User: The target is a DUF1801 domain-containing protein from Sphingobacteriaceae: MYARAVESKQTAQNLLSILEKQEQSAFVLGYKGATKMVMAKHVFNPFTKLSYFNAGKKMLNTAISKDNGNVELVFLRYATQMSAPSILGYNRHIEADKKLILRSLTNDEIDEQLAKTIVSFMKQQKLTPEEKQQLTTIAK

The starting design is a 69-residue minibinder: SEEAEIVRAFRDLVDYLLEHDPKSAGRMRRFLRRNNGMDIDTITDDQLAQLADDPGFADFLDWLLSLPQ

Predicted structure:
């Protein structure tokens, strides 16, 4: 559902509604944060964009602090940081998050479906030759 | 409140620009002085709320966020 929220405002709104009704675990809070940042992509008013972005950033960071080893939440932060304009200053965890993700993939610590999603996303990013080689080895 | 969340998000952006992006902060300082009579270095939450309803500033902010990094 989250991947479709990136492409559809209605799907993003529906996902937020569902998440609001769930018990507010670190996982639920993390996806609420990411979905709010997706909402920023769907609105035109720059102040509404900033509000969604800021709320989403704070929620996702809080979720990670509550469950700081959760690779799925760290991946959400990595992906949202890679997508955000640098003027927003949301880029301070990129290297740490990437390192944790690559280590977890290398150690086969991630569920197969999530690992495929992560590898597919990371292959689209600008990586060092060493990181590209590491992803190629993991994908096999 | 929704207005309070918008003002806080804007305050966070202003604080970031002043500390970490002096070029963008300078652009905003000049715009605010020329068009709104406001000083970015002493800007109040009431002034930030006024800017959220200002179409001229909304256009400026949209432009600023679209600049190449």
């Amino acid at each position: 559902m989250y991947a479709r929220a990136v492409e559809s405002k209605q799907t993003a709104q529906n996902l937020l509604s569902i998440l609001e009704k769930q018990e507010q675990s670190a996982f639920v809070l993390g996806y609420k944060g990411a979905t709010k940042m997706v909402m920023a992509k769907h609105v035109f008013n720059p102040f509404t964009k900033l509000s969604y972005f800021n709320a989403g950033k704070k929620m996702l960071n809080t979720a990670i602090s509550k469950d700081n080893g959760n690779v799925e939440l760290v991946f959400l932060r990595y992906a949202t940081q890679m997508s955000a304009p640098s003027i927003l200053g949301y880029n301070r965890h990129i290297e740490a998050d990437k390192k944790l993700i690559l280590r977890s993939l290398t150690n086969d610590e991630i569920d197969e479906q999530l690992a495929k999603t992560i590898v597919s996303f990371m292959k689209q990013q600008k990586l060092t030759p060493e990181e590209k080689q590491q992803l190629t080895t993991i994908a096999k | 409140s929704e207005e309070a969340e918008i003002v806080r998000a804007f305050r966070d952006l202003v604080d970031y620009l002043l500390e970490h992006d002096p070029k963008s902060a300078g652009r905003m300082r000049r715009f605010l002085r020329r068009n709104n009579g406001m000083d970015i270095d002493t800007i109040t939450d009431d002034q930030l709320a006024q800017l959220a309803d200002d179409p001229g500033f909304a256009d400026f902010l949209d432009w600023l966020l679209s600049l190449p990094q």

How does it sit on the target?

Model: All structures and binding effects here are computed predictions, not measurements. The binder mainly uses helices 1 and 4 to cover two hydrophobic patches. Its I6, A9, F10, L13, A52, F57, L61 and D62 surround target P46, F47 and L50, while its Y16, L17, S24 and L64 gather around target I87. At the edges, binder D12 hydrogen-bonds to target N54 and forms a salt bridge with K58, and the binder's terminal Q69 rests against target S86.

User: What do S24N and Q69N do to the binder?

Model: This variant is predicted to bind far better and becomes the baseline. N24, on helix 2, keeps the contact with target I87. The shorter amide of N69 adds hydrogen bonds to target S86, including its backbone. These plausibly help, though the pair alone cannot assign credit.

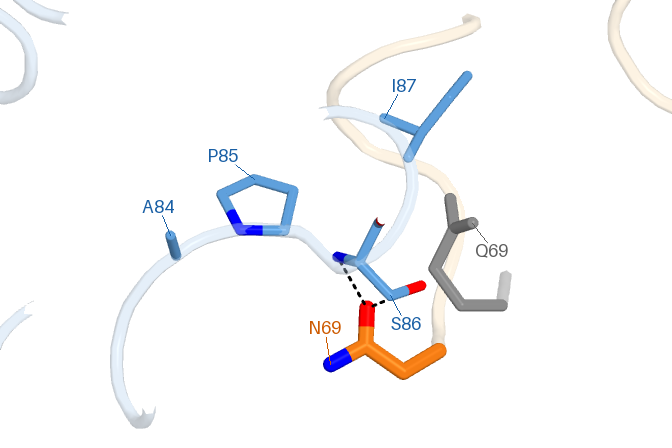
Q69N beside target A84, P85, S86 and I87, with the old side chain gray, the new one orange and target residues blue. In every panel, a dashed line is a polar contact in that particular model; a bond that most other predictions lack is treated as absent in the text.

User: What about Y16L with L61F?

Model: It ranks lower than the baseline. On helix 1, Y16 lies across target I87, L88 and G89, which leucine hardly reaches. On helix 4, F61 keeps target P46 but trades F47 for L50. Either change could be responsible.

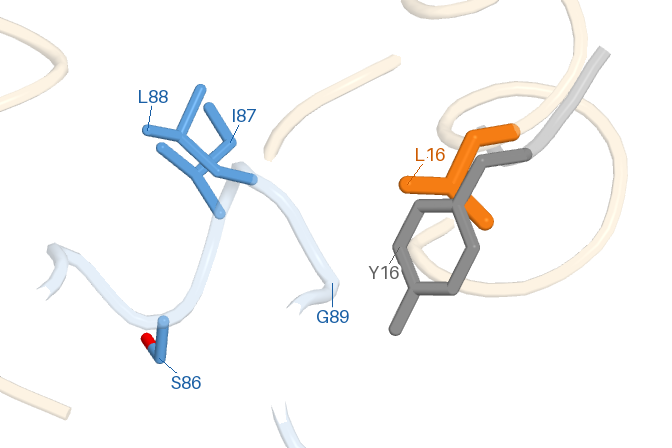
Y16L near target I87, L88 and G89.

User: And L13Y with A52K?

Model: Predicted binding is far worse. Y13 keeps target L50 and adds L88 and a hydrogen bond to the I87 backbone, but binder L17 and L65 lose their contacts with that patch. K52, on helix 3, brings a charge beside target F47, which may also cost something.

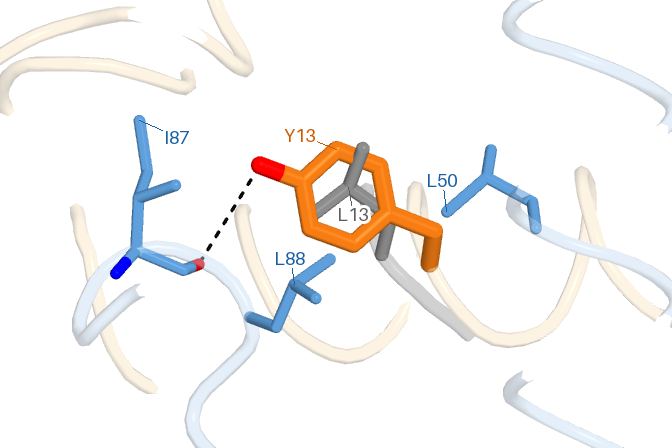
L13Y with target L50, I87 and L88.

User: How do N24T and A52D fare?

Model: They rank far lower. T24 only grazes target I87, and binder L17 loses that contact. D52 still meets target F47, but a carboxylate probably suits the nonpolar ring less than alanine's methyl does.

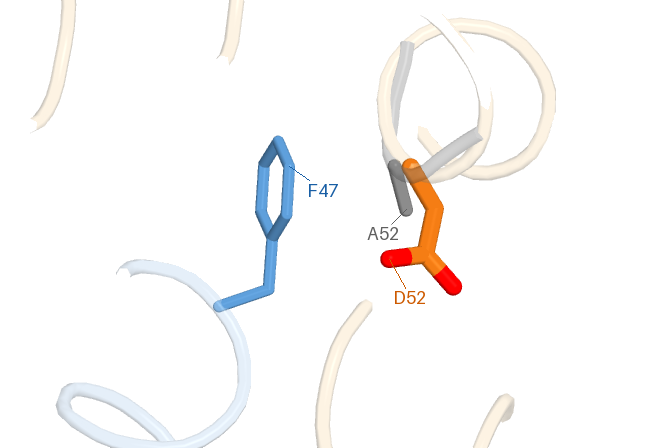
A52D next to target F47.

User: What happens with Y16N and L65E?

Model: The variant is predicted to bind far worse. In the baseline, Y16 and helix 4's L65 both cover target L88. Polar replacements plausibly remove that hydrophobic cover, but there is no reliable model of this complex to inspect.

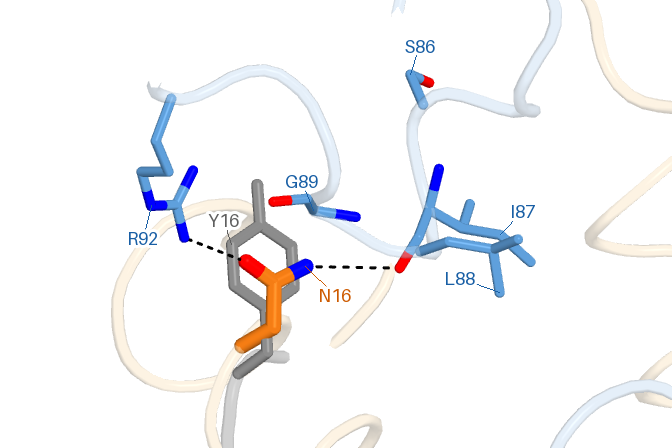
Y16N and target S86, I87, L88, G89 and R92.

User: And L65V with N69G?

Model: This ranks far lower, and the binder cannot be placed with confidence. Valine shortens the side chain that meets target L88, and glycine removes the amide beside target S86. Their effects cannot be separated here.

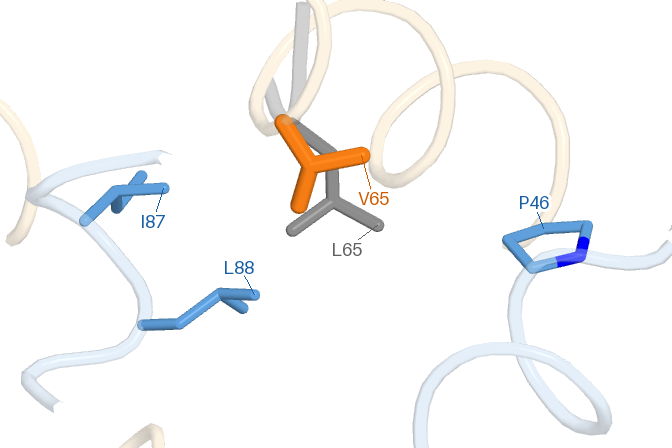
L65V near target P46, I87 and L88.

User: What about F10W with L51I?

Model: Binding is expected to be far worse, with no dependable bound arrangement. In the baseline, helix 1's F10 sits against target F47, which helix 3's L51 only brushes. Tryptophan may be too bulky, or the branched isoleucine may disturb its helix.

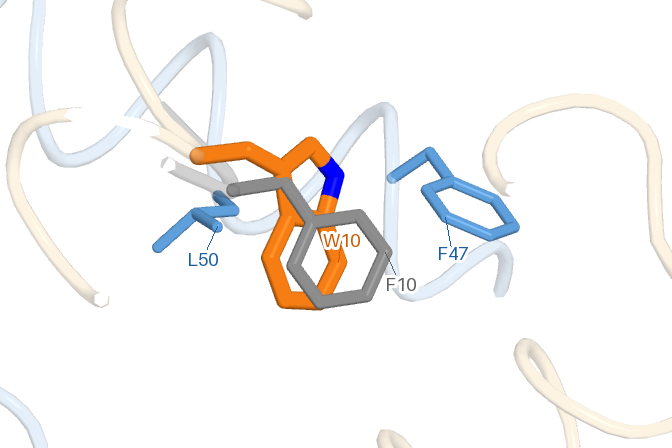
F10W beside target F47 and L50.

User: How does I6L with Y16R compare?

Model: It ranks far lower. Position 6, on helix 1, still contacts target F47. R16 meets target L88 and hydrogen-bonds to its backbone, but gives up I87 and G89 and approaches the positive K57. Lost ring packing and charge repulsion are both plausible costs.

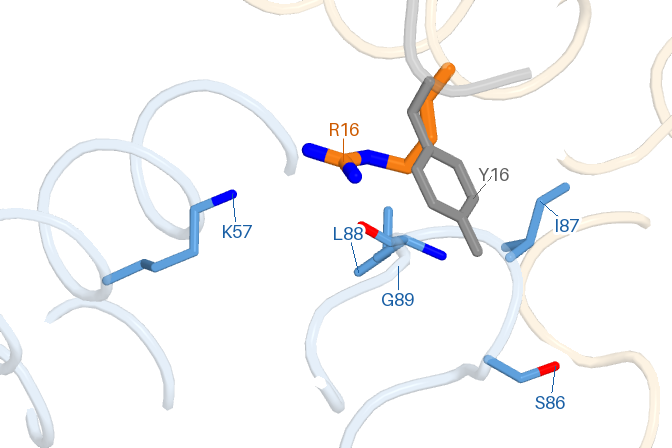
Y16R with target K57, I87, L88 and G89.

User: What does E5V do alone?

Model: It is predicted to bind worse. Both side chains at this helix 1 position make only glancing contact with target S51, so the contacts do not explain the drop.

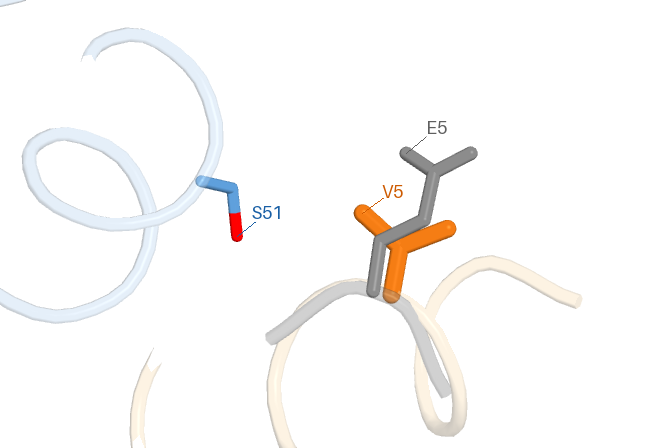
E5V near target S51.

User: And L65Y?

Model: That mutation ranks far lower. Tyrosine keeps target L88, reaches P46 and K49, and hydrogen-bonds to the P46 backbone. Added contacts need not mean a better fit: the large ring and its hydroxyl may be hard to accommodate here.

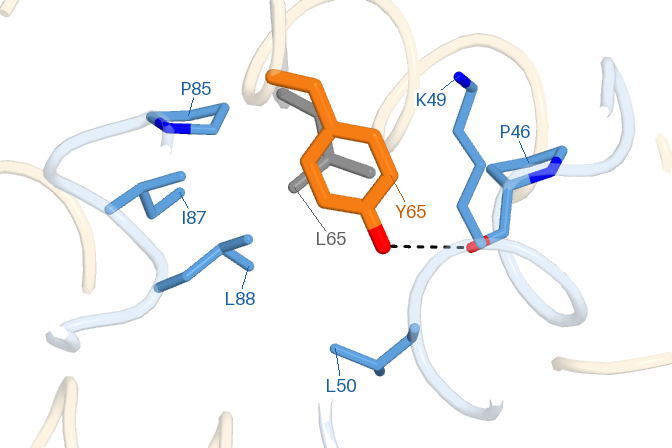
L65Y among target P46, K49, L50 and L88.

User: What if N69Q restores the starting residue?

Model: Predicted binding gets worse. Glutamine touches target P85 and S86, but replaces the S86 hydrogen bonds with one to the A84 backbone. This isolates a benefit of N69, probably because its shorter reach matches S86.

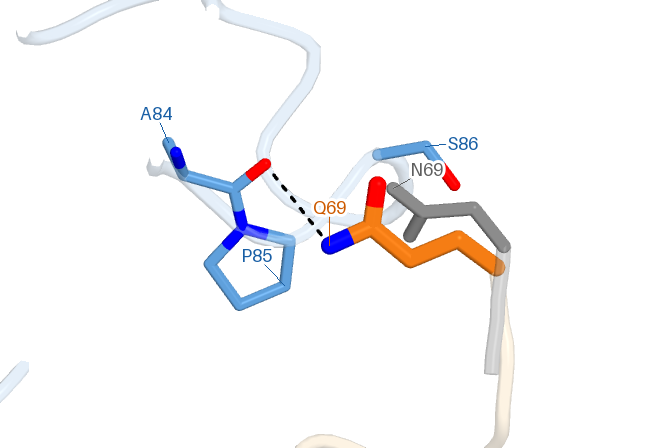
N69Q beside target A84, P85 and S86.

User: How does F57L fare?

Model: It ranks lower. This helix 4 position still meets target F47, and neighboring binder A58 gains contacts with target P46 and F47. These apparently do not make up for losing the packing between two aromatic rings.

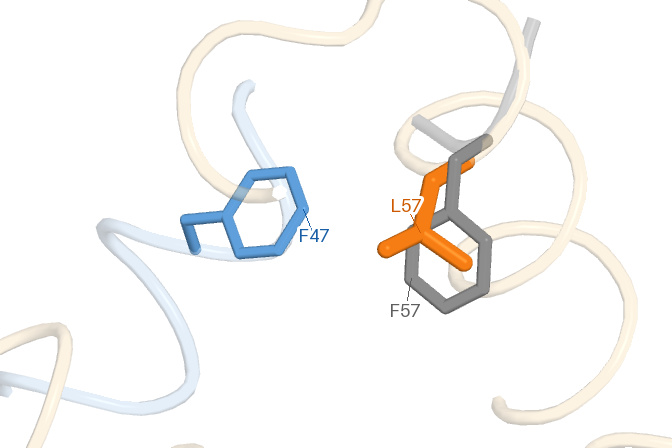
F57L next to target F47.

User: What about L65V by itself?

Model: It is predicted to bind far worse, and its placement on the target is uncertain. L65V is therefore damaging even without N69G. Valine may fall short of target L88, and it is also less favorable in helices than leucine.

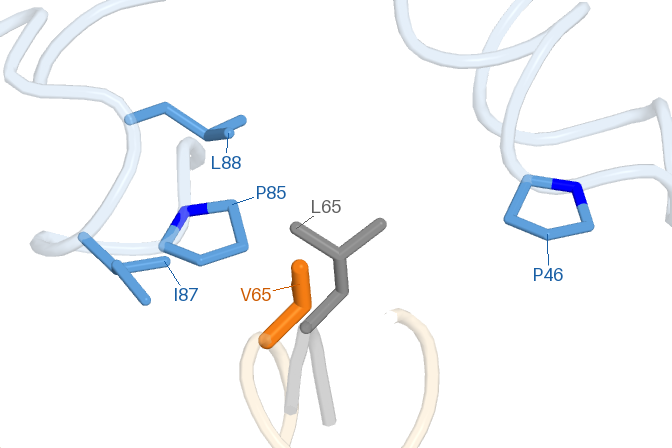
L65V with target P46, P85, I87 and L88.

User: And A52I with N69Y?

Model: The pair ranks lower. I52 keeps contact with target F47 while adding bulk. Y69 lies along target A84, P85 and S86, hydrogen-bonding to the S83 and A84 backbones instead of S86. Crowding or the shifted bonds could be the cause.

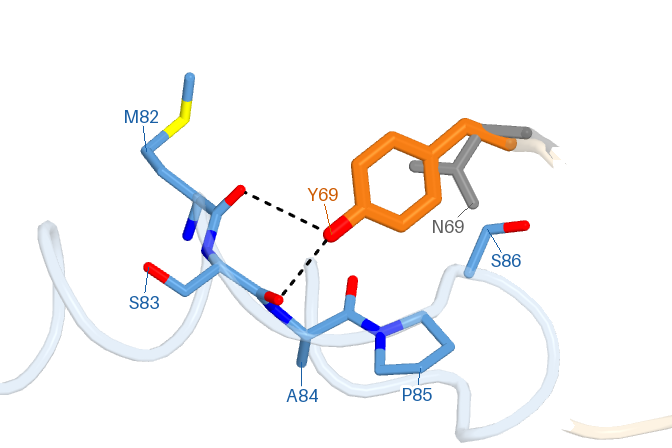
N69Y along target S83, A84, P85 and S86.

User: What do A9L and L64M do?

Model: Together they are predicted to bind worse. L9 still meets target L50 and N54, and M64 still meets target I87, but other contacts shift. Binder L13 trades target L50 for I87, binder Y16 loses target L88 while hydrogen-bonding to N91, and binder N69 loses one bond to S86. The longer side chains may alter how the helices settle.

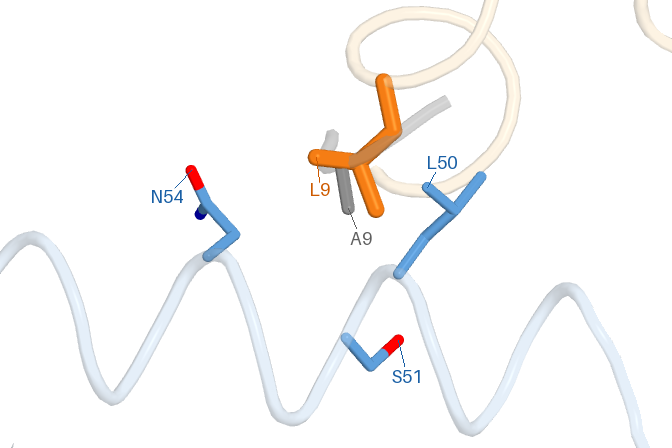
A9L near target L50, S51 and N54.

User: How about F10L?

Model: This variant ranks higher and becomes the baseline, carrying N24 and N69 with it. Leucine keeps the contact with target F47. Binder A58 now meets that ring while A52 leaves it, and binder L13 loses target L50. A smaller hydrophobic side chain may let F47 sit more comfortably against helix 4.

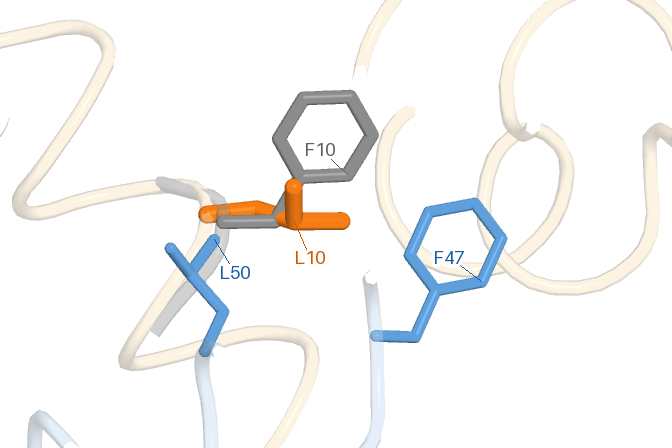
F10L beside target F47 and L50.

User: And D62E?

Model: It ranks about the same, so the baseline keeps D62. Either acid on helix 4 rests against target P46, suggesting some tolerance for length. Binder N69 loses one hydrogen bond to target S86 without an evident penalty.

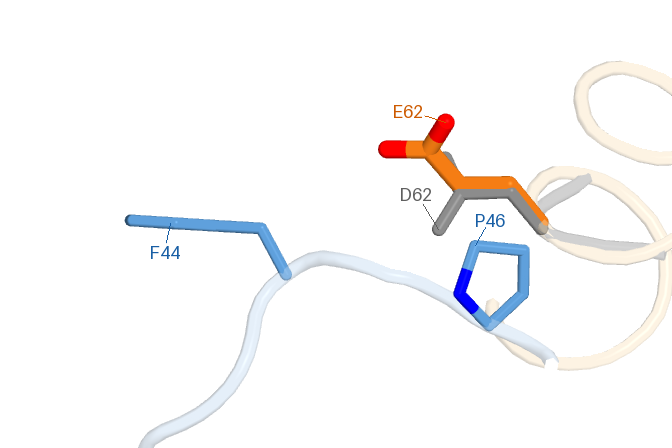
D62E near target F44 and P46.

User: What does L65A do?

Model: Modelled binding is far worse. In this baseline L65 spans target L50 and L88, whereas alanine only skims P85 and I87. Binder L17 and N24 also lose target I87, and binder L61 loses target P46, suggesting that leucine helps seat the binder on both patches.

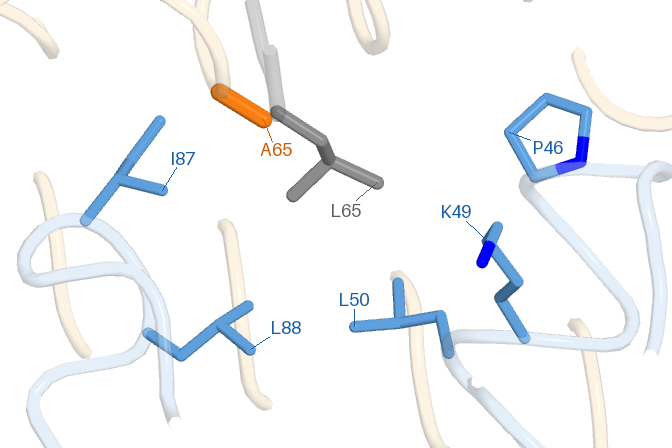
L65A among target P46, L50, I87 and L88.

User: Which design is best overall?

Model: The one carrying F10L, S24N and Q69N, which is predicted to bind far better than the start and has a confidently modelled interface: SEEAEIVRALRDLVDYLLEHDPKNAGRMRRFLRRNNGMDIDTITDDQLAQLADDPGFADFLDWLLSLPN

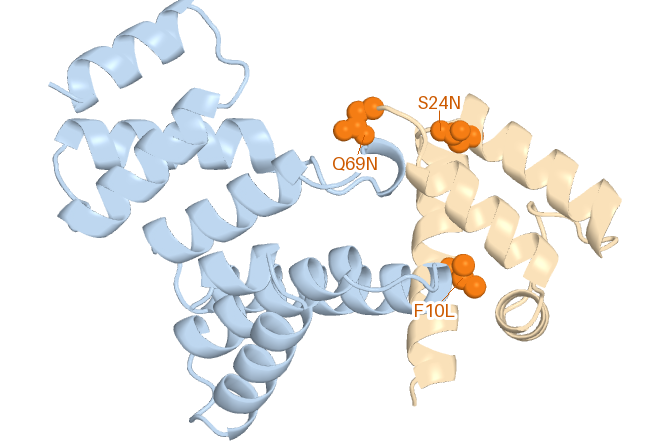
The whole final complex, with the target pale blue, the binder pale orange and side chains that differ from the start as orange spheres.

User: What does this target want from a binder?

Model: The predictions favor closely fitted hydrophobic cover over both patches. Binder position 65 calls for leucine, bridging target L50 and L88, since alanine, valine and tyrosine each rank far lower. Around target F47, the preference is leucine at binder position 10 and phenylalanine at 57, supported by I6, A58 and L61. Around target I87, the favored design keeps binder Y16, L17, N24 and L64, though the evidence for an aromatic residue at 16 comes only from paired mutations.

At the rim, the predictions favor asparagine at binder position 69, hydrogen-bonded to target S86. Binder D12 keeps its polar links to target N54 and K58, but no variant tests it.

They argue against shrinking or enlarging binder L65, and against treating an extra hydrogen bond as a gain in itself. More tentatively, because these mutations come in pairs, they disfavor greater bulk at binder positions 9, 10 and 13, a charge at 52 beside target F47, and a positive residue at 16 near target K57.